# A nanobody against an archaeal ferredoxin

A methionine sat in the middle of this site, on a short helix between a cysteine-bearing loop and a run of charged residues. The target was a ferredoxin from Candidatus Woesearchaeota. Every structure and binding outcome here came from computation, and nothing was measured.

Target sequence: MGAVKFKDTVIPVEDGEPIRDACEQLGVPFGCRSGLCGTCMITIEEGENNLTELTPEEESMDRDRKHRLACQTQIRQNSITITFDEV

Starting nanobody: QVQLVESGGGLVQAGGSLRLSCAASGYTSSLGTSGWFRQAPGKEREGVAAMNKAGTAALYADSVKGRFTISRDKGKNTVYLQMDSLKPEDTATYYCAARDSSHKYRGWAHWGQGTQVTVSS

In silico complex, binder last:
Amino acid sequence: MGAVKFKDTVIPVEDGEPIRDACEQLGVPFGCRSGLCGTCMITIEEGENNLTELTPEEESMDRDRKHRLACQTQIRQNSITITFDEV
Amino acid sequence: QVQLVESGGGLVQAGGSLRLSCAASGYTSSLGTSGWFRQAPGKEREGVAAMNKAGTAALYADSVKGRFTISRDKGKNTVYLQMDSLKPEDTATYYCAARDSSHKYRGWAHWGQGTQVTVSS
Repeated sequence: MGAVKFKDTVIPVEDGEPIRDACEQLGVPFGCRSGLCGTCMITIEEGENNLTELTPEEESMDRDRKHRLACQTQIRQNSITITFDEV
Repeated sequence: QVQLVESGGGLVQAGGSLRLSCAASGYTSSLGTSGWFRQAPGKEREGVAAMNKAGTAALYADSVKGRFTISRDKGKNTVYLQMDSLKPEDTATYYCAARDSSHKYRGWAHWGQGTQVTVSS
């Protein structure tokens, strides 16, 4: 069982599942589903190796292992801790 | 500061082609991902294409895949959008945009003024 953590809040996510819904529940803004808008950017404070590899969309948007698009990535296993700019 | 200036828009018949250019000036070393957006009257601005700083990977909206190609000129601060097989639904104001390379800014930090593309049927 995986999880996404922000501050004191923890949202469970099944292994291999997208993190989009958990990130949205934590307050990450979303503008599109393709990655082109860049609105769903998050920083991984801990657990970047627990996410799947960068997607082609993330590579095109100059993402790296610690700076992901929440709309494009999945949790492999275990937990991640994120930060993001709250609007 | 960074300025982005689009050119190459115009009127073209359906099935035709246009090539848009985006020239960047100013503190361009801080720029990362390049992209193109468009906005038709009464619609929200939508992403069309993006290319990483290195020019090695590109992302396209589904509506333009196979017809549009984003590219960049090495060593010159110019980004292009080649638009082939144009359709009336491609009619919009096209904007170039650039992200900050530092990941400091969530969205697209720099925008051009826009250039009009009109595709007649």

That methionine was the target's Met61, and the binder's Thr33 and Trp108 rested against it. Numbering ran sequentially along each chain, with no antibody scheme. Each variant was built on, and compared with, the best design so far, which I'll call the template.

## CDR3 and the target's C-terminal end

Against the target, p.Lys104Tyr + p.Tyr105Lys made for a better predicted binder, and became the template. In CDR3, Lys104 had grazed target Asp85, whereas tyrosine brushed Thr43 and His67. Lys105 picked up a light touch on target Met41. Such faint contacts explained little, but the loop's hydrogen bonds also shifted, including a new backbone link from binder Gly107 to target Gly38.

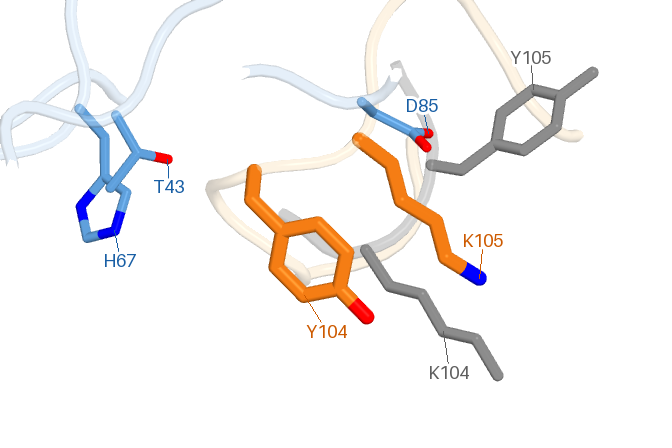
Here is p.Lys104Tyr + p.Tyr105Lys near target Thr43, His67 and Asp85, with the old binder overlaid on the new pose, old side chains gray, new ones orange and target residues blue. The close-ups each come from a single predicted structure, whose polar contacts are dashed; the text counts only contacts that most of the models share.

With p.Gly32Ser + p.Ser102Asp in place, the binder outperformed the template in the prediction and replaced it. CDR1 position 32 still only grazed target Asp62, and CDR3 position 102 lost its faint touch on Arg63. The benefit may have been indirect, since binder Tyr104 now packed against target Phe84 and hydrogen-bonded to the Phe84 and Asp85 backbone.

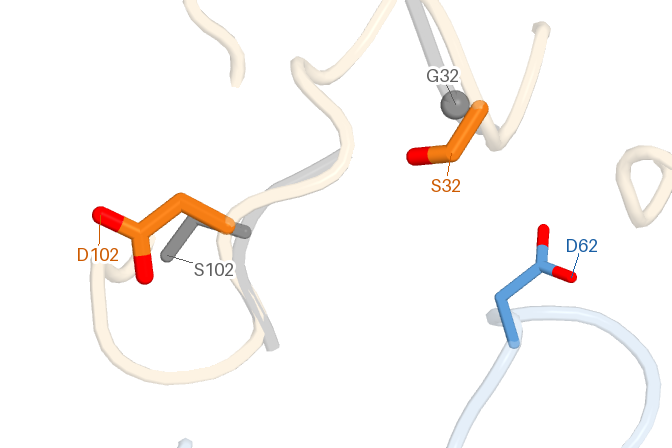
This view shows p.Gly32Ser + p.Ser102Asp with target Asp62.

## Around the target's Met61

Applied to the template, p.Thr33Arg + p.Tyr104Arg was predicted to disfavor binding strongly. Binder Thr33 had nestled against target Met61, hydrogen-bonding to its backbone and to Asp62. The variant could not be placed reliably, so I can only infer that arginine was too long for that spot; the loss of Tyr104 may also have counted.

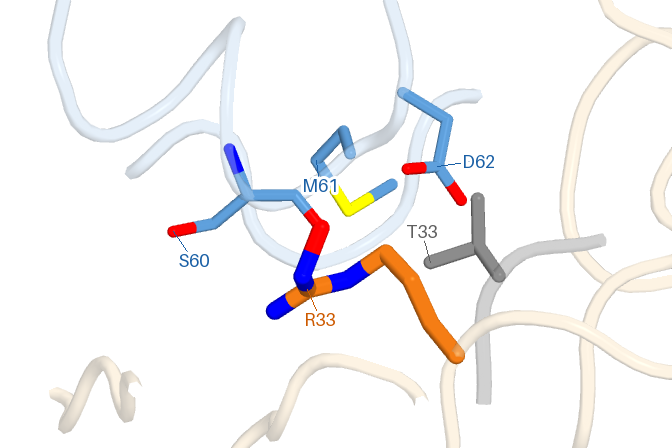
Here p.Thr33Arg appears beside target Ser60, Met61 and Asp62.

The p.Thr33Ser + p.Trp108Leu change seemed to hurt predicted binding badly, again leaving no trustworthy pose. In CDR3, Trp108 had packed on target Met61 and hydrogen-bonded to the backbone of Leu36 and Cys37. Leucine lacked a side-chain donor, and serine lacked threonine's methyl, so both plausibly weakened the grip around the methionine.

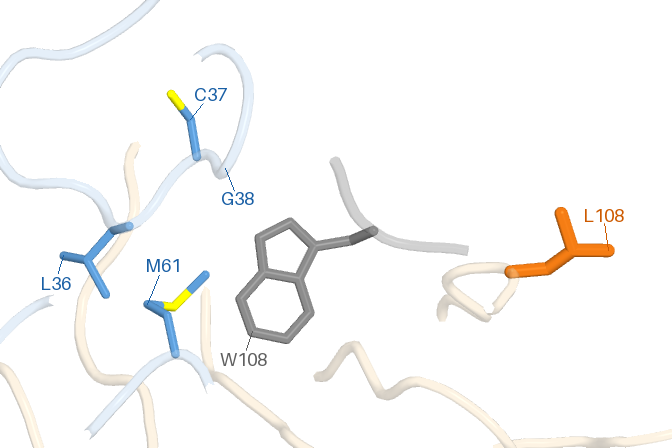
Overlaid on the earlier pose, p.Trp108Leu is shown with target Leu36, Cys37, Gly38 and Met61.

The modeled complex suggested that p.Thr33Arg + p.Trp108Tyr greatly loosened binding, and its pose was uncertain too. Tyrosine kept an aromatic ring and a donor, though in a different geometry. With arginine also at binder position 33, I couldn't tell whether it might stand in for tryptophan.

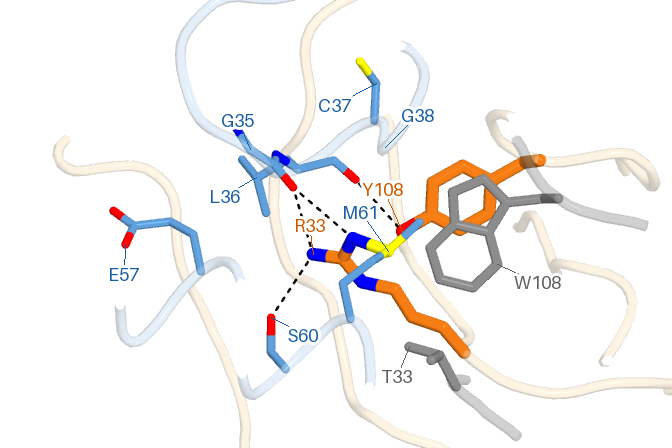
This is p.Thr33Arg + p.Trp108Tyr near target Leu36, Cys37, Ser60 and Met61.

## The CDR2 and CDR3 flanks

For the binder in complex with the target, p.Leu59Gly + p.Arg106Phe sharply reduced predicted affinity. CDR2's Leu59 had packed against target Leu36 and Glu57, which glycine only skimmed. CDR3's Arg106 had lain on target Pro29 and Thr39 and bonded to the Asp85 backbone. Phenylalanine packed on Thr39 and Met41 but could not donate that bond. Binder Thr33 also lost hydrogen bonds to target Met61 and Asp62.

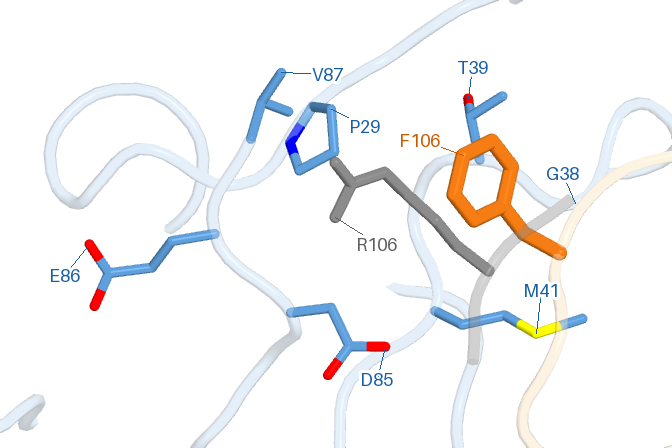
Here p.Arg106Phe is seen among target Pro29, Thr39, Met41 and Asp85.

The pair p.Tyr104Pro + p.Arg106Gly made for a far worse predicted binder. Proline contacted target Arg63 and His67 instead of Phe84 and Asp85, while glycine gave up the arginine's packing and hydrogen bonding. The link from binder Gly107 to target Gly38 vanished too, suggesting that a rigid residue and a flexible one had together reshaped CDR3.

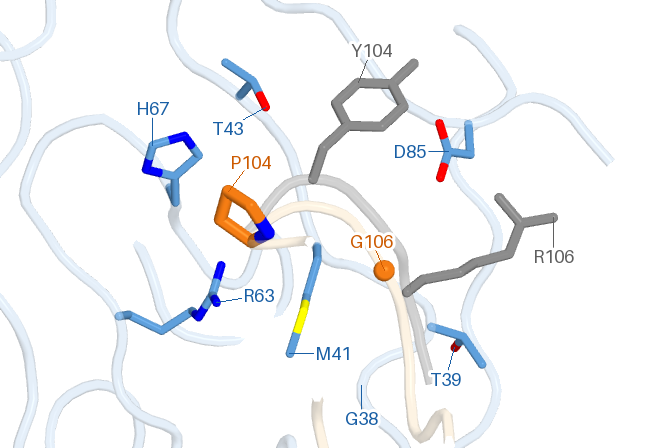
This view places p.Tyr104Pro + p.Arg106Gly near target Thr39, Met41, Arg63, His67 and Asp85.

With p.Ala58Ser + p.Tyr104Arg in place, the binder roughly matched the template in the prediction, and the template stayed. CDR2 position 58 kept its bond to target Ser60, made through its own backbone. Arg104 lost the tyrosine's hold on target Phe84 and Asp85, but binder Arg106 gained contacts with Thr39 and Met41, perhaps compensating. That pointed to Thr33 as the likelier cause of the earlier loss with Arg104.

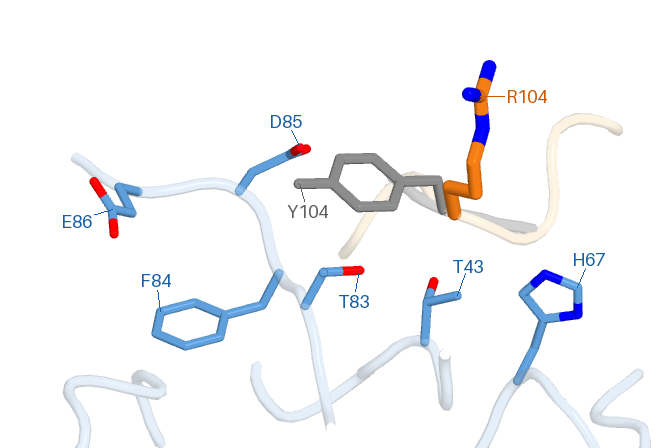
Here is p.Tyr104Arg with target Thr43, His67, Phe84 and Asp85.

Applied to the template, p.Arg99Trp + p.Trp108Val heavily disfavored modeled binding. CDR3's Arg99 had packed on target Met41, close to the like charge of Arg63; tryptophan removed that charge and packed on Met61. Val108, however, scarcely reached target Cys37 and lost the backbone hydrogen bonds. An indole elsewhere apparently did not replace the one at 108.

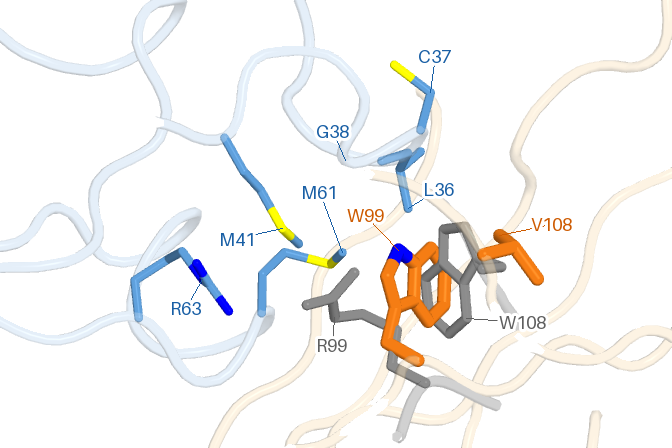
This shows p.Arg99Trp + p.Trp108Val around target Leu36, Cys37, Met41, Met61 and Arg63.

## The target's helix and charged loop

The p.Ala54Arg + p.His103Lys change seemed to help predicted binding, and this variant became the template. CDR2 position 54 made no lasting contact before or after. Lys103 kept the histidine's backbone bond to target Arg63 and packing on His67, then added a bond to the Asp62 backbone and a salt bridge with Asp64. Its reach and charge offered the likelier explanation, though it was never tested alone.

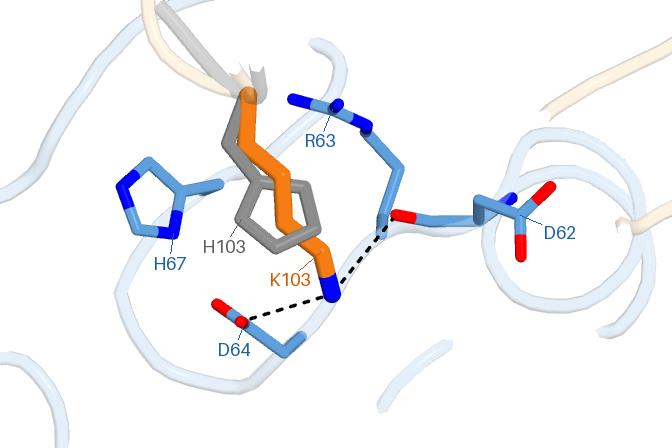
Here p.His103Lys is shown with target Asp62, Arg63, Asp64 and His67.

The modeling suggested that p.Asn52Tyr + p.Thr56Asn loosened binding drastically, with no dependable pose. In CDR2, Asn52 had hydrogen-bonded to the backbone of target Glu59 and Ser60, while Thr56 had no stable contact. I suspect the tyrosine ring was too bulky for that close approach.

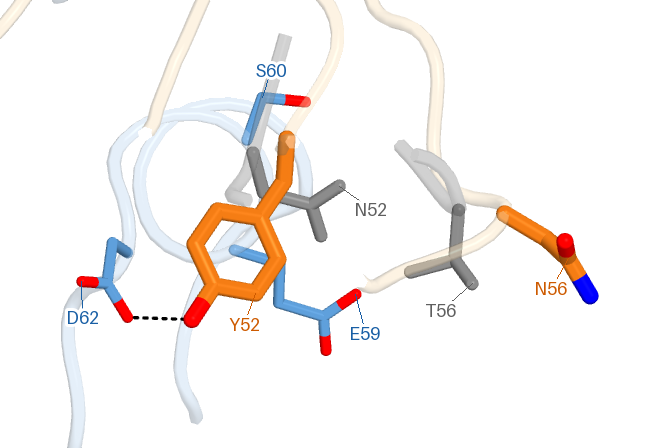
This is p.Asn52Tyr + p.Thr56Asn near target Glu59, Ser60 and Asp62.

In the complex, p.Ser32Ala + p.Leu59Lys reduced predicted affinity. Binder position 32 grazed target Asp62 either way. Lys59 still packed on target Leu36 and Glu57, and gained a salt bridge with Glu57 and a backbone bond to Ser60, but lost the Met61 packing that leucine made in this template. Hydrophobic fit may have been worth more than the charge pair.

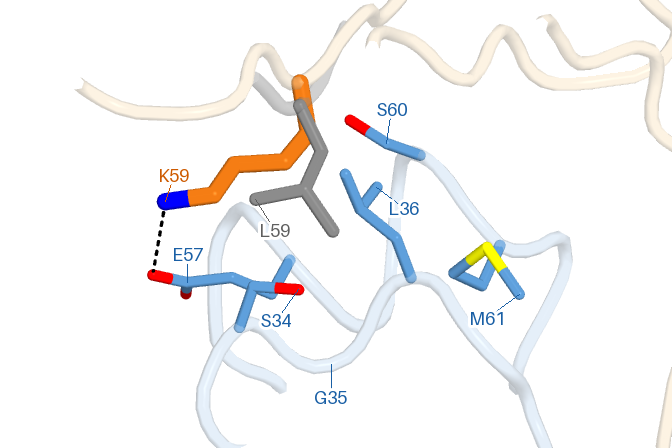
Here p.Leu59Lys appears with target Leu36, Glu57, Ser60 and Met61.

## Along CDR3

Against the target, p.Tyr104Ile + p.Gly107Val made for a worse predicted binder. Tyr104 had packed along target Thr83, Phe84 and Asp85, while isoleucine only brushed Thr43, His67 and Asp85. Val107 lost the backbone bond to target Gly38, perhaps because a branched residue could not adopt glycine's conformation. Binder framework residue Phe37 also left target Cys37.

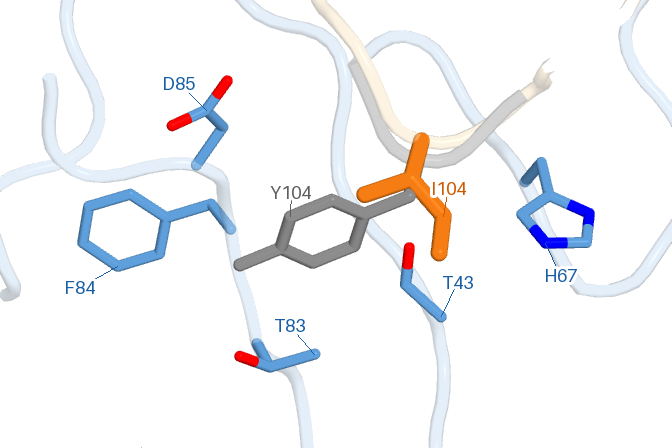
This view shows p.Tyr104Ile with target Thr43, His67, Thr83, Phe84 and Asp85.

With p.Ser34Thr + p.Tyr104Ser in place, the binder underperformed the template in the prediction. CDR1 position 34 had no firm contact in either form. Ser104 kept a hydroxyl but was probably too short to reach the target's Phe84 and Asp85 backbone, and binder Lys103 lost its salt bridge with target Asp64.

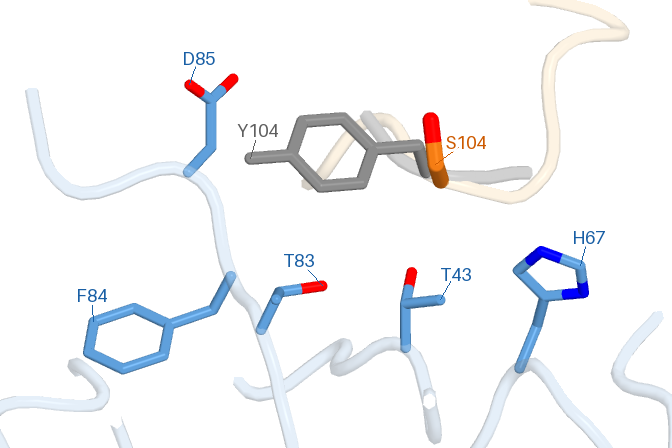
Here is p.Tyr104Ser near target Thr43, His67, Phe84 and Asp85.

Applied to the template, p.Lys103Arg + p.Lys105Gln strongly disfavored computed binding. Arg103 kept the lysine's contacts but brought its charge close to target Arg63. Gln105 lost a faint touch on target Asp85, and binder Tyr104 lost its bonds to Phe84 and Asp85. Repulsion and a shifted loop may have contributed, though these contacts hardly explained so large a drop.

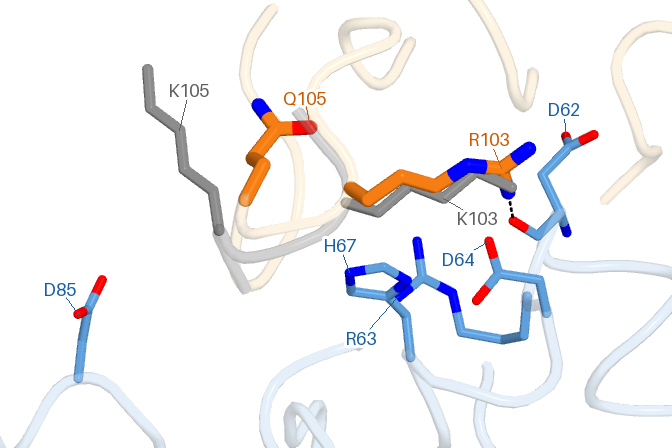
This shows p.Lys103Arg + p.Lys105Gln with target Asp62, Arg63, Asp64, His67 and Asp85.

The p.Tyr104Arg + p.Trp108Asp change seemed to hurt predicted binding severely, and gave no credible pose. Arg104 had been tolerated in an earlier template, so suspicion fell on Asp108, a small charged residue where the indole had packed against target Cys37 and Met61.

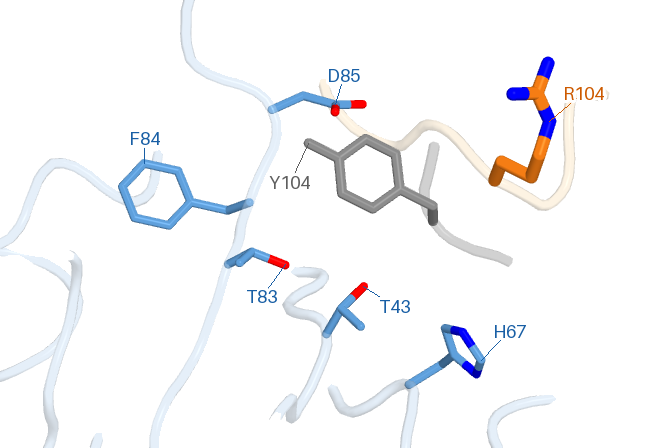
Here p.Tyr104Arg is drawn with target Thr43, His67, Thr83, Phe84 and Asp85.

The modeled complex suggested that p.Arg99Ala + p.Lys103Pro loosened binding. Alanine removed the like charge near target Arg63, but also the packing on Met41. Proline kept contact with target Arg63 and His67, yet lost the Asp64 salt bridge and Asp62 bond. Binder Thr33 lost hydrogen bonds as well, so any electrostatic relief was apparently outweighed.

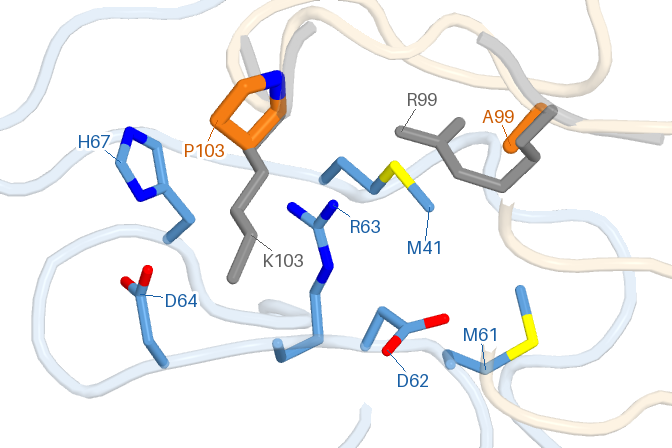
This is p.Arg99Ala + p.Lys103Pro among target Met41, Met61, Asp62, Arg63, Asp64 and His67.

## The whole interface

The best design carried p.Gly32Ser + p.Ala54Arg + p.Ser102Asp + p.His103Lys + p.Lys104Tyr + p.Tyr105Lys. It was predicted to bind far better than the start, with a confidently modeled interface.

Final nanobody: QVQLVESGGGLVQAGGSLRLSCAASGYTSSLSTSGWFRQAPGKEREGVAAMNKRGTAALYADSVKGRFTISRDKGKNTVYLQMDSLKPEDTATYYCAARDSDKYKRGWAHWGQGTQVTVSS

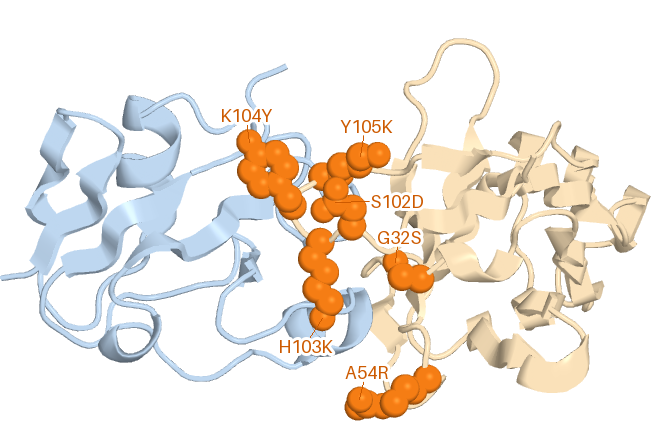
The final complex is shown with the target pale blue, the binder pale orange and the side chains that differ from the start as orange spheres.

So what did this target want? Substitutions always came in pairs, so each preference remains an inference. The predictions favored enclosing target Met61 with a small hydrogen-bonding threonine at binder position 33, a hydrophobic leucine at 59, and a tryptophan at 108 that also bonded to the cysteine loop. They favored compact Asn52 against the target's helix and Gly107 beside target Gly38.

Along CDR3, they favored Arg99 on target Met41, Lys103 reaching Asp64, and Arg106 packing on Pro29 and Thr39 while bonding to the target's C-terminal backbone. Tyrosine suited binder position 104, although arginine was tolerated in one pairing.

The predictions argued against bulk at binder positions 33, 52 and 107, against replacing Trp108 or Arg106, against proline at 103 or 104, and against assuming that an added salt bridge or a lysine-to-arginine swap would come free.